Q: What surface of the target does the binder cover, and what are the starting sequences?

A: The binder, a nanobody, covers a mostly helical face of the YfcL protein from Neptunomonas, where aromatic side chains lie among acidic ones beside a short loop.

Target, possibly one domain of the protein: MPKTNGDTLYNWLLQQELQGDDDRRFYSSYLLGHVSLALADTEELPEQFIERLNQGLNDAIPDDKLSEKDIEGIHALLAEGLK

Starting nanobody: QVQLQESGGGLVQAGGSLRLSCAAAGRTSGLADMGWFRQAPGKEREFVGTMFNSIGAAYYADSVKGRFIISRDNAKNTVYLQMNSLKPEDTAVYYCAASEISTPRISDYDYWGQGTQVTVSS

The two are predicted to dock like this:
């Protein structure tokens, strides 16, 4: 099921955060922060949500100095949520 | 290169609230995560919650989610832990910790405060 609507992705991530192990909880919480910002920033132009989310992630991931494993985990979880 | 100092611990009744502070000094611009761990008597140190410095979002252990809130004052290089609806099982020494990477793993935290005691009585 596609997960392109920002609210749908947000609710899906909440479920992953509740049900996951420590790594999945971390990845879902990281994504939830970015999804929340993207939703707030695109309230008036919802069609821009995905672009804004990706921009926020691209900017933050290097600054957070995430390990390669954690970068892969975050992107994999996001891909799951956007299917 | 980073020094962390906790404050705000004490004795509080169950159902009460406390606010812990952690002041950071030194080369704080290199930090990616700052957060809170705790150690109850006879137990290993455990994750409580941390904040991603890049976006200011926080995440929490399941046992405290909804009751504890992390916030940050960048002007003071200070991170706070607002603890609400406290329970006797929250009794522990609370440690502020920081890492140069965003990580859920305690072993990646290189900077630690000395700890502040929180005691929750029934």
């Amino acid at each position: 099921m596609p997960k392109t609507n920002g609210d749908t992705l947000y609710n899906w991530l909440l479920q992953q955060e509740l049900q996951g192990d420590d790594d999945r909880r971390f990845y879902s919480s990281y994504l939830l922060g970015h999804v929340s910002l993207a939703l707030a920033d695109t309230e008036e132009l919802p069609e821009q949500f995905i672009e804004r989310l990706n921009q926020g992630l691209n900017d933050a991931i290097p600054d957070d100095k995430l390990s390669e494993k954690d970068i892969e985990g975050i992107h994999a979880l996001l891909a799951e949520g956007l299917k | 290169q980073v020094q962390l100092q906790e404050s705000g611990g004490g004795l509080v009744q169950a159902g009460g609230s406390l606010r812990l502070s952690c002041a950071a000094a030194g080369r704080t611009s290199g930090l990616a995560d700052m957060g809170w761990f705790r150690q109850a008597p006879g137990k290993e140190r455990e994750f409580v919650g941390t904040m991603f410095n890049s976006i200011g979002a926080a995440y929490y252990a399941d046992s405290v989610k909804g009751r504890f809130i992390i916030s940050r004052d960048n002007a003071k290089n200070t991170v706070y832990l607002q603890m609400n609806s406290l329970k006797p099982e929250d009794t522990a020494v609370y440690y502020c910790a920081a890492s140069e990477i965003s990580t859920p793993r305690i072993s990646d935290y290189d900077y630690w405060g000395q700890g502040t005691q929180v005691t929750v009585s029934s």

Numbering runs sequentially along each chain, without an antibody scheme. All structures and outcomes here come from comparing computed models of the complex, and none is measured.

Q: In the first round, is G30D/F52Y predicted to let the binder engage the target more strongly?

A: No, about as strongly. Position 30 in CDR1 keeps its backbone hydrogen bond to target K65, and position 52 in CDR2 still rests against target F26 and Y30, as either aromatic ring can. Binder S29 gains a backbone hydrogen bond to target K65, and binder D62 a salt bridge with target R25, to no clear benefit. The starting design remains the current lead.

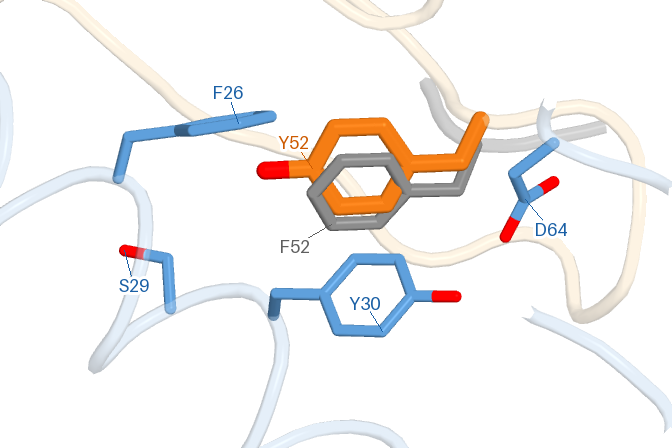
F52Y near target F26, S29, Y30 and D64, with the old side chain gray, the new one orange and target residues blue. Here and below, any dashes link polar atoms that lie close in one sampled model; the text follows the consensus of the predictions, so the two can differ.

Q: Choose one predicted label for S54D/I101S: beneficial, detrimental or neutral.

A: Detrimental. In the current lead, binder S54 in CDR2 lies against target A60 and hydrogen-bonds to target D64, while binder I101 in CDR3 leans on target K65. The variant cannot be placed reliably. An aspartate facing D64 would plausibly be repelled, though losing the isoleucine may also matter.

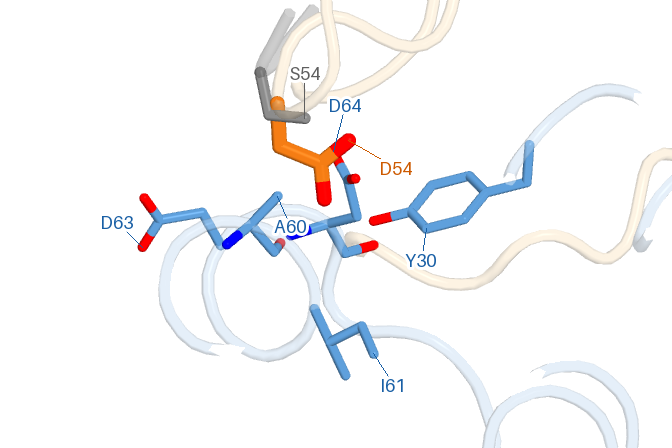
S54D laid onto the earlier design's pose, near target Y30, A60, D63 and D64.

Q: Tell me whether the S102G/P104Y variant gains or loses predicted affinity.

A: It gains a great deal, and becomes the current lead. In CDR3, glycine at 102 gives up serine's packing on target D64 and L66 but keeps the backbone-to-backbone hydrogen bond with D64. Proline at 104 touched only target F26. Tyrosine also reaches target D22 and D23, hydrogen-bonding to both the side chain and backbone of D23. A ring with a polar tip seems suited to this aromatic and acidic patch, although the two changes share the credit. Binder D62 also pairs with target R25.

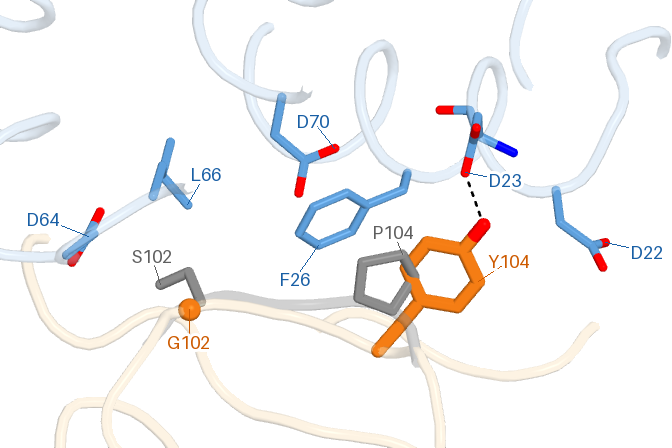
S102G/P104Y among target D22, D23, F26, D64, L66 and D70.

Q: Should Y59V/Y104E strengthen binding in the model?

A: No, predicted binding is far weaker, and the lead stands. Binder Y59 in CDR2 covered target R25, F26 and S29, and binder Y104 covered D22, D23 and F26. With both rings gone, no trustworthy arrangement emerges. Valine probably lacks the reach, and glutamate would bring negative charge toward two aspartates.

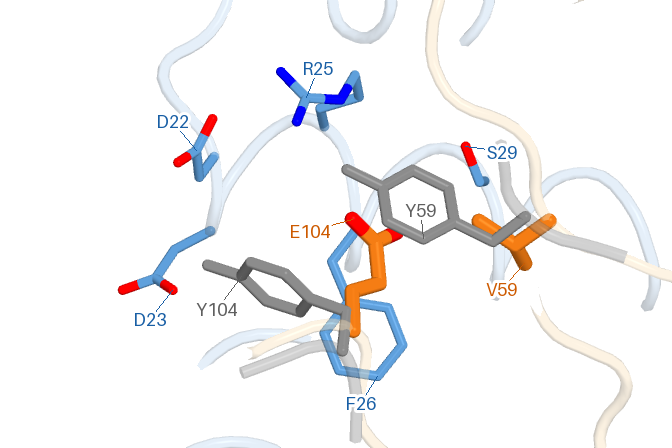
Y59V/Y104E with target D22, D23, R25, F26 and S29.

Q: Is T103S/Y104V expected to be beneficial, detrimental or neutral?

A: Strongly detrimental. Binder T103 only grazed target F26, and serine makes no lasting contact. Valine at 104 still meets F26 but loses the packing on target D22 and D23 and both hydrogen bonds, while binder Y59 loses touch with target R25. A small greasy side chain seems to do only part of the tyrosine's job.

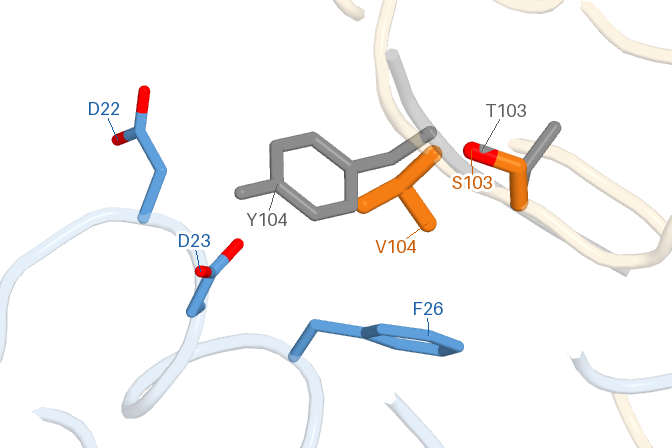
T103S/Y104V beside target D22, D23 and F26.

Q: Does F52L/R105Y gain or lose modelled affinity?

A: It loses heavily. Binder F52 sat against target F26, S29 and Y30, and binder R105 in CDR3 formed salt bridges with target D23 and D70. The variant's position is too uncertain to read contacts from. Tyrosine cannot supply that charge, and leucine lacks a flat ring, so either could be responsible.

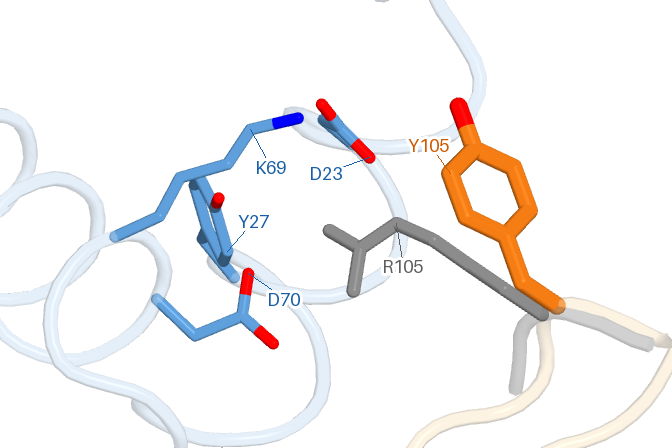
R105Y laid onto the earlier design's pose, near target D23, Y27, K69 and D70.

Q: Will T103E/Y104W give a stronger predicted grip?

A: No, a much weaker one, with no dependable docking. Tryptophan is aromatic but bulkier than tyrosine, and lacks its hydroxyl for bonding to target D23. Glutamate replaces a threonine that just brushed target F26, adding charge near an already acidic surface. Both are plausible causes.

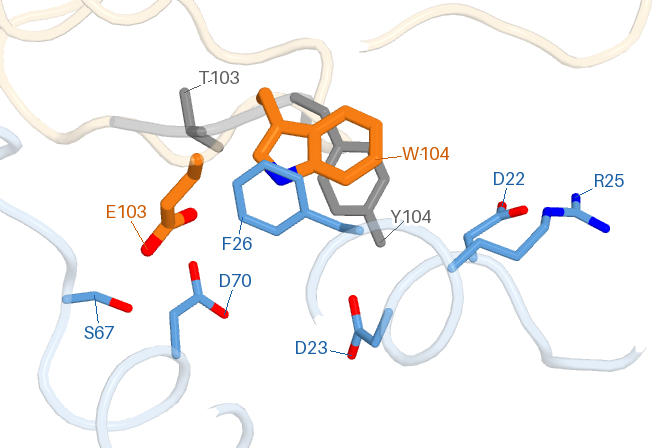
T103E/Y104W laid onto the earlier design's pose, with target D22, D23, F26 and D70.

Q: Which predicted label fits S29D/N53K: beneficial, detrimental or neutral?

A: Neutral, so the current lead stays. Binder S29 in CDR1 hardly touched target K65, and aspartate makes no steady contact. Position 53 in CDR2 hydrogen-bonds to target D64 through its backbone, which lysine does just as asparagine did. The added positive charge forms no salt bridge.

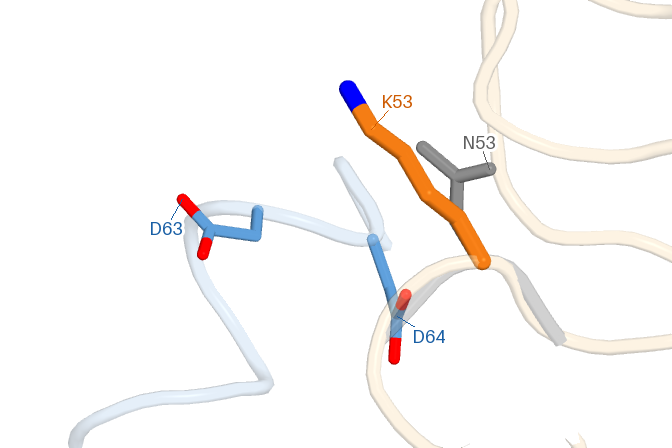
N53K next to target D63 and D64.

Q: Is affinity predicted to rise or fall with S29R/Y104F?

A: It falls sharply, and the model settles on no convincing complex. Phenylalanine keeps the ring at 104 but drops the hydroxyl, suggesting that the hydrogen bonding to target D23 matters. However, arginine at binder position 29 could be repelled by nearby target K65, so this is no clean test of the hydroxyl.

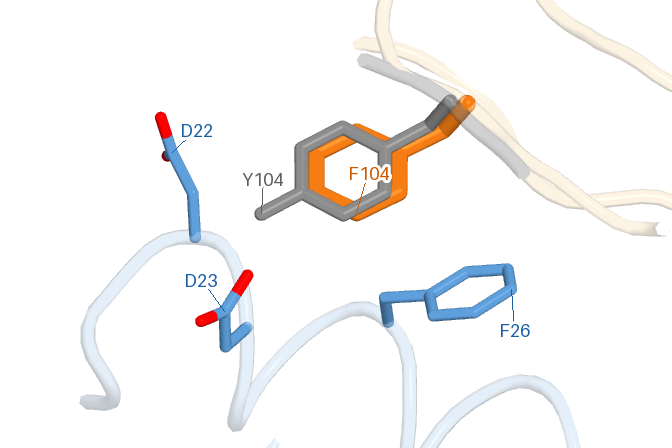
Y104F facing target D22, D23 and F26.

Q: Is A32V/E100H expected to make the binder engage more strongly?

A: No, about as strongly, and neither change is kept. Valine at 32 in CDR1 rests on target K65 as alanine did, and histidine at 100 in CDR3 skims that lysine as glutamate did. Binder G30 loses its backbone hydrogen bond to it, apparently at little cost.

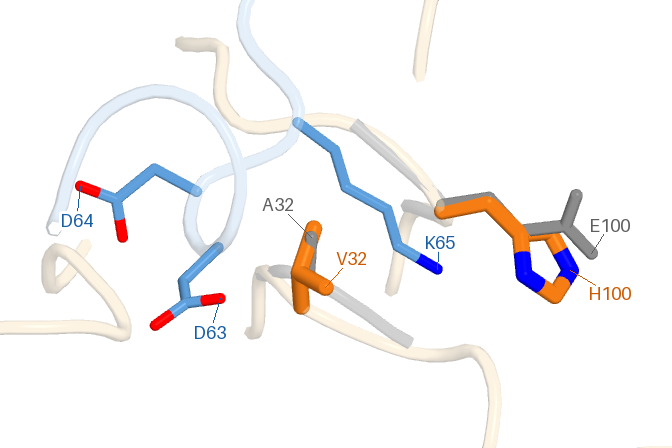
A32V/E100H near target D63, D64 and K65.

Q: Label the predicted effect of I101T/Y104P: beneficial, detrimental or neutral.

A: Detrimental, by a wide margin. Binder I101 made only glancing contact with target D64 and K65, whereas Y104 engaged target D22, D23 and F26. The variant has no reliable placement. Restoring proline while G102 stays suggests that the glycine alone does not explain the earlier gain, but I101T clouds the comparison.

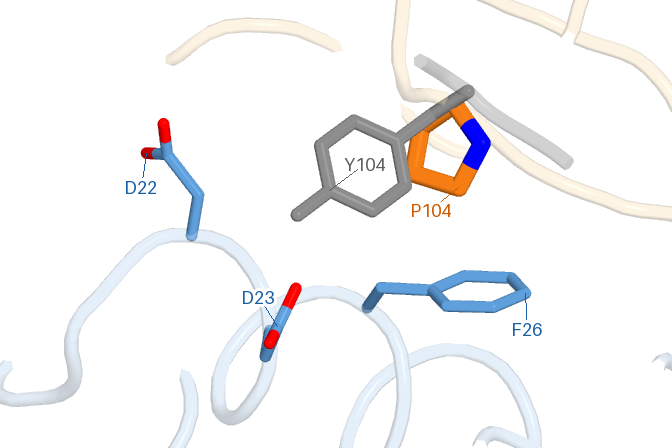
Y104P beside target D22, D23 and F26.

Q: Tell me whether Y104G/R105K gains or loses computed affinity.

A: It loses a lot, and its binding mode is unresolved. Glycine removes the whole side chain that met target D22, D23 and F26. Lysine keeps the charge at 105, but may span target D23 and D70 less well than arginine's broad tip. With the tyrosine also gone, lysine cannot be judged separately.

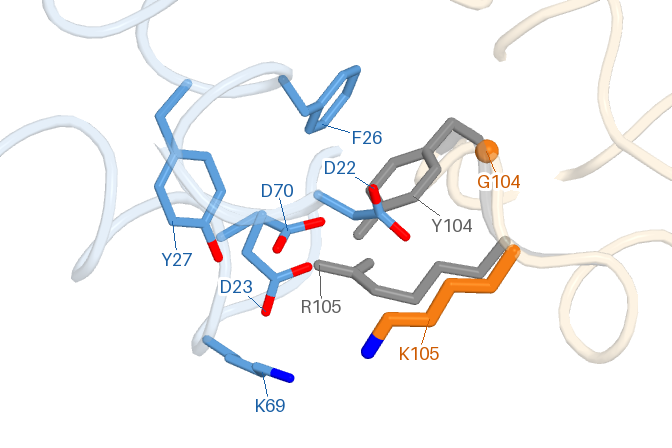
Y104G/R105K laid onto the earlier design's pose, with target D22, D23, F26, K69 and D70.

Q: Does the model have A32E/N53D binding more strongly?

A: No, less strongly. Glutamate at 32 keeps alanine's contact with target K65 but also presses on target D64, bringing like charges together. Aspartate at 53 loses the backbone hydrogen bond to D64 and scarcely touches it, and binder G30 loses its bond to target K65. Repulsion around D64 is a reasonable explanation.

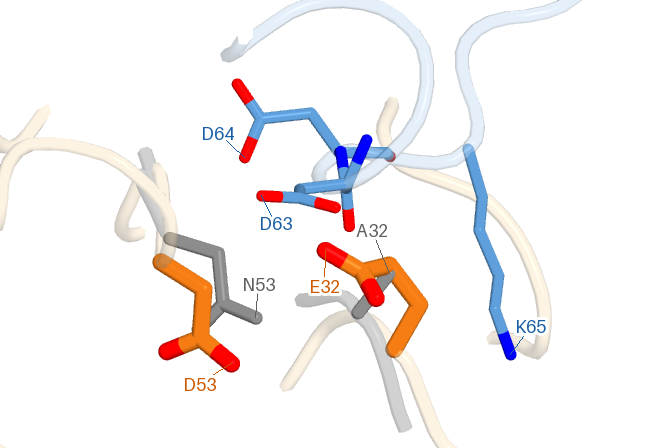
A32E/N53D around target D63, D64 and K65.

Q: Beneficial, detrimental or neutral: what is the prediction for A32D/I101D?

A: Severely detrimental. Binder A32 lay against target K65, and binder I101 lightly touched target D64 and K65. No credible pose results for the variant. Two aspartates might seem to suit the lysine, but the neighbouring D63 and D64 of the target probably repel them.

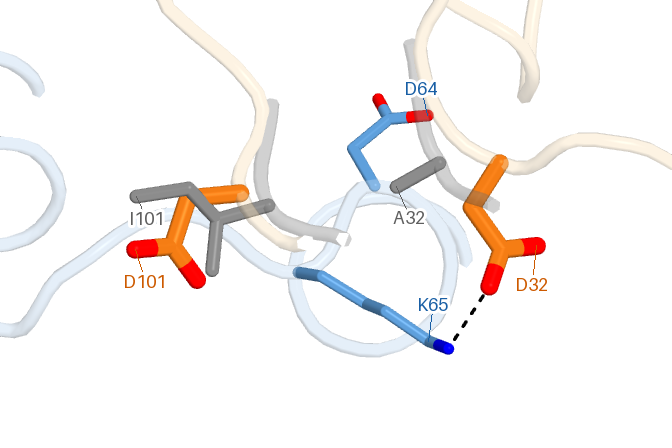
A32D/I101D near target D64 and K65.

Q: Does the N53R/G56P variant gain or lose predicted affinity?

A: It gains, and becomes the current lead. Arginine at 53 retains the backbone hydrogen bond to target D64. Proline at 56 just reaches target L37, where glycine had no steady contact, and binder I55 now also packs against target Y30. Proline may stiffen CDR2, and arginine may suit the acidic surroundings. Yet no new salt bridge appears, and lysine at 53 brought no gain alongside S29D, so the cause remains uncertain.

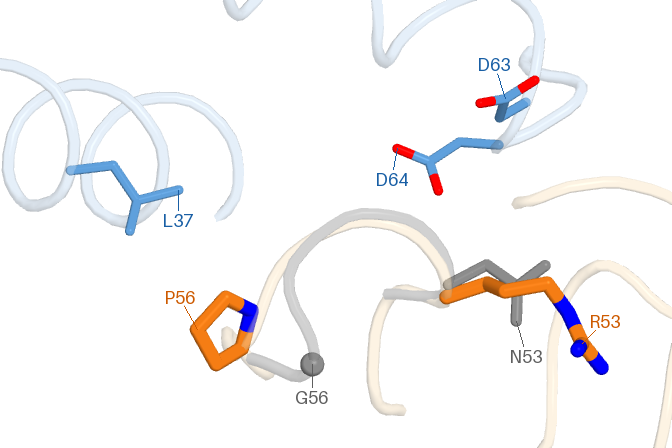
N53R/G56P with target L37, D63 and D64.

Q: Will G30K/I101P strengthen the modelled interaction?

A: No, it is predicted to be far weaker. Lysine at 30 loses glycine's backbone hydrogen bond to target K65. Proline at 101 grazes only target D64, where isoleucine also touched K65, and binder G102 loses its backbone-to-backbone bond with that lysine. Since G30's bond was lost harmlessly before, a distorted CDR3 backbone or repulsion between the lysines seems a likelier cause.

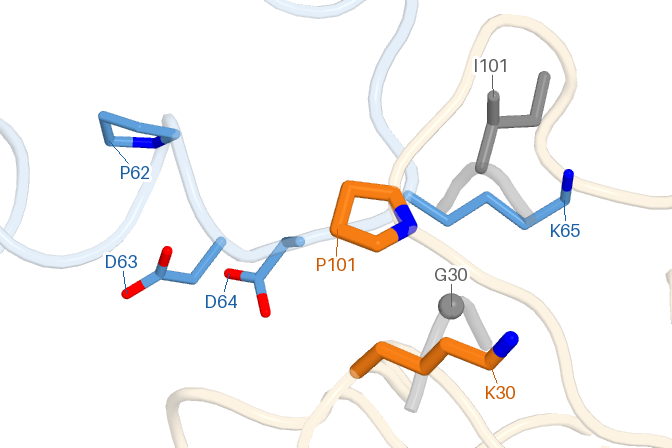
G30K/I101P near target P62, D63, D64 and K65.

Q: Which design comes out best overall?

A: The one carrying N53R/G56P/S102G/P104Y, which has a confidently modelled interface and is predicted to bind far better than the start.

Final nanobody: QVQLQESGGGLVQAGGSLRLSCAAAGRTSGLADMGWFRQAPGKEREFVGTMFRSIPAAYYADSVKGRFIISRDNAKNTVYLQMNSLKPEDTAVYYCAASEIGTYRISDYDYWGQGTQVTVSS

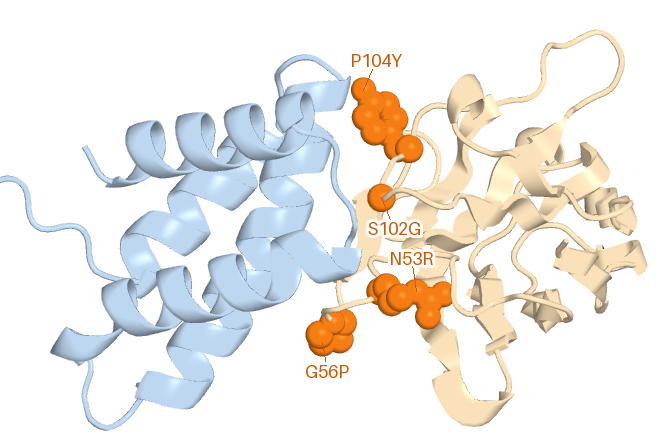
The whole final complex, with the target pale blue, the binder pale orange and side chains that differ from the start as orange spheres.

Q: What does this target want from a binder?

A: The predictions favor aromatic rings around target F26, at binder positions 52, 59 and 104. Tyrosine at 104 also hydrogen-bonds to target D23, and every variant replacing it fares far worse, though always with a second change. They favor arginine at 105 bridging target D23 and D70, despite nearby K69. The best design also has hydrophobic I55 against target Y30, G33, H34 and L37, with P56 beside it, and two framework salt bridges: binder D62 to target R25, and binder K65 to target E17.

Around target D64 and K65, the predictions favor backbone hydrogen bonds from binder R53 and G102, a small hydrogen-bonding serine at 54, and a small nonpolar residue at 32. They argue against acidic side chains at 32, 53, 54 or 101, against disturbing the CDR3 backbone near 102, and against giving up the rings that surround target F26.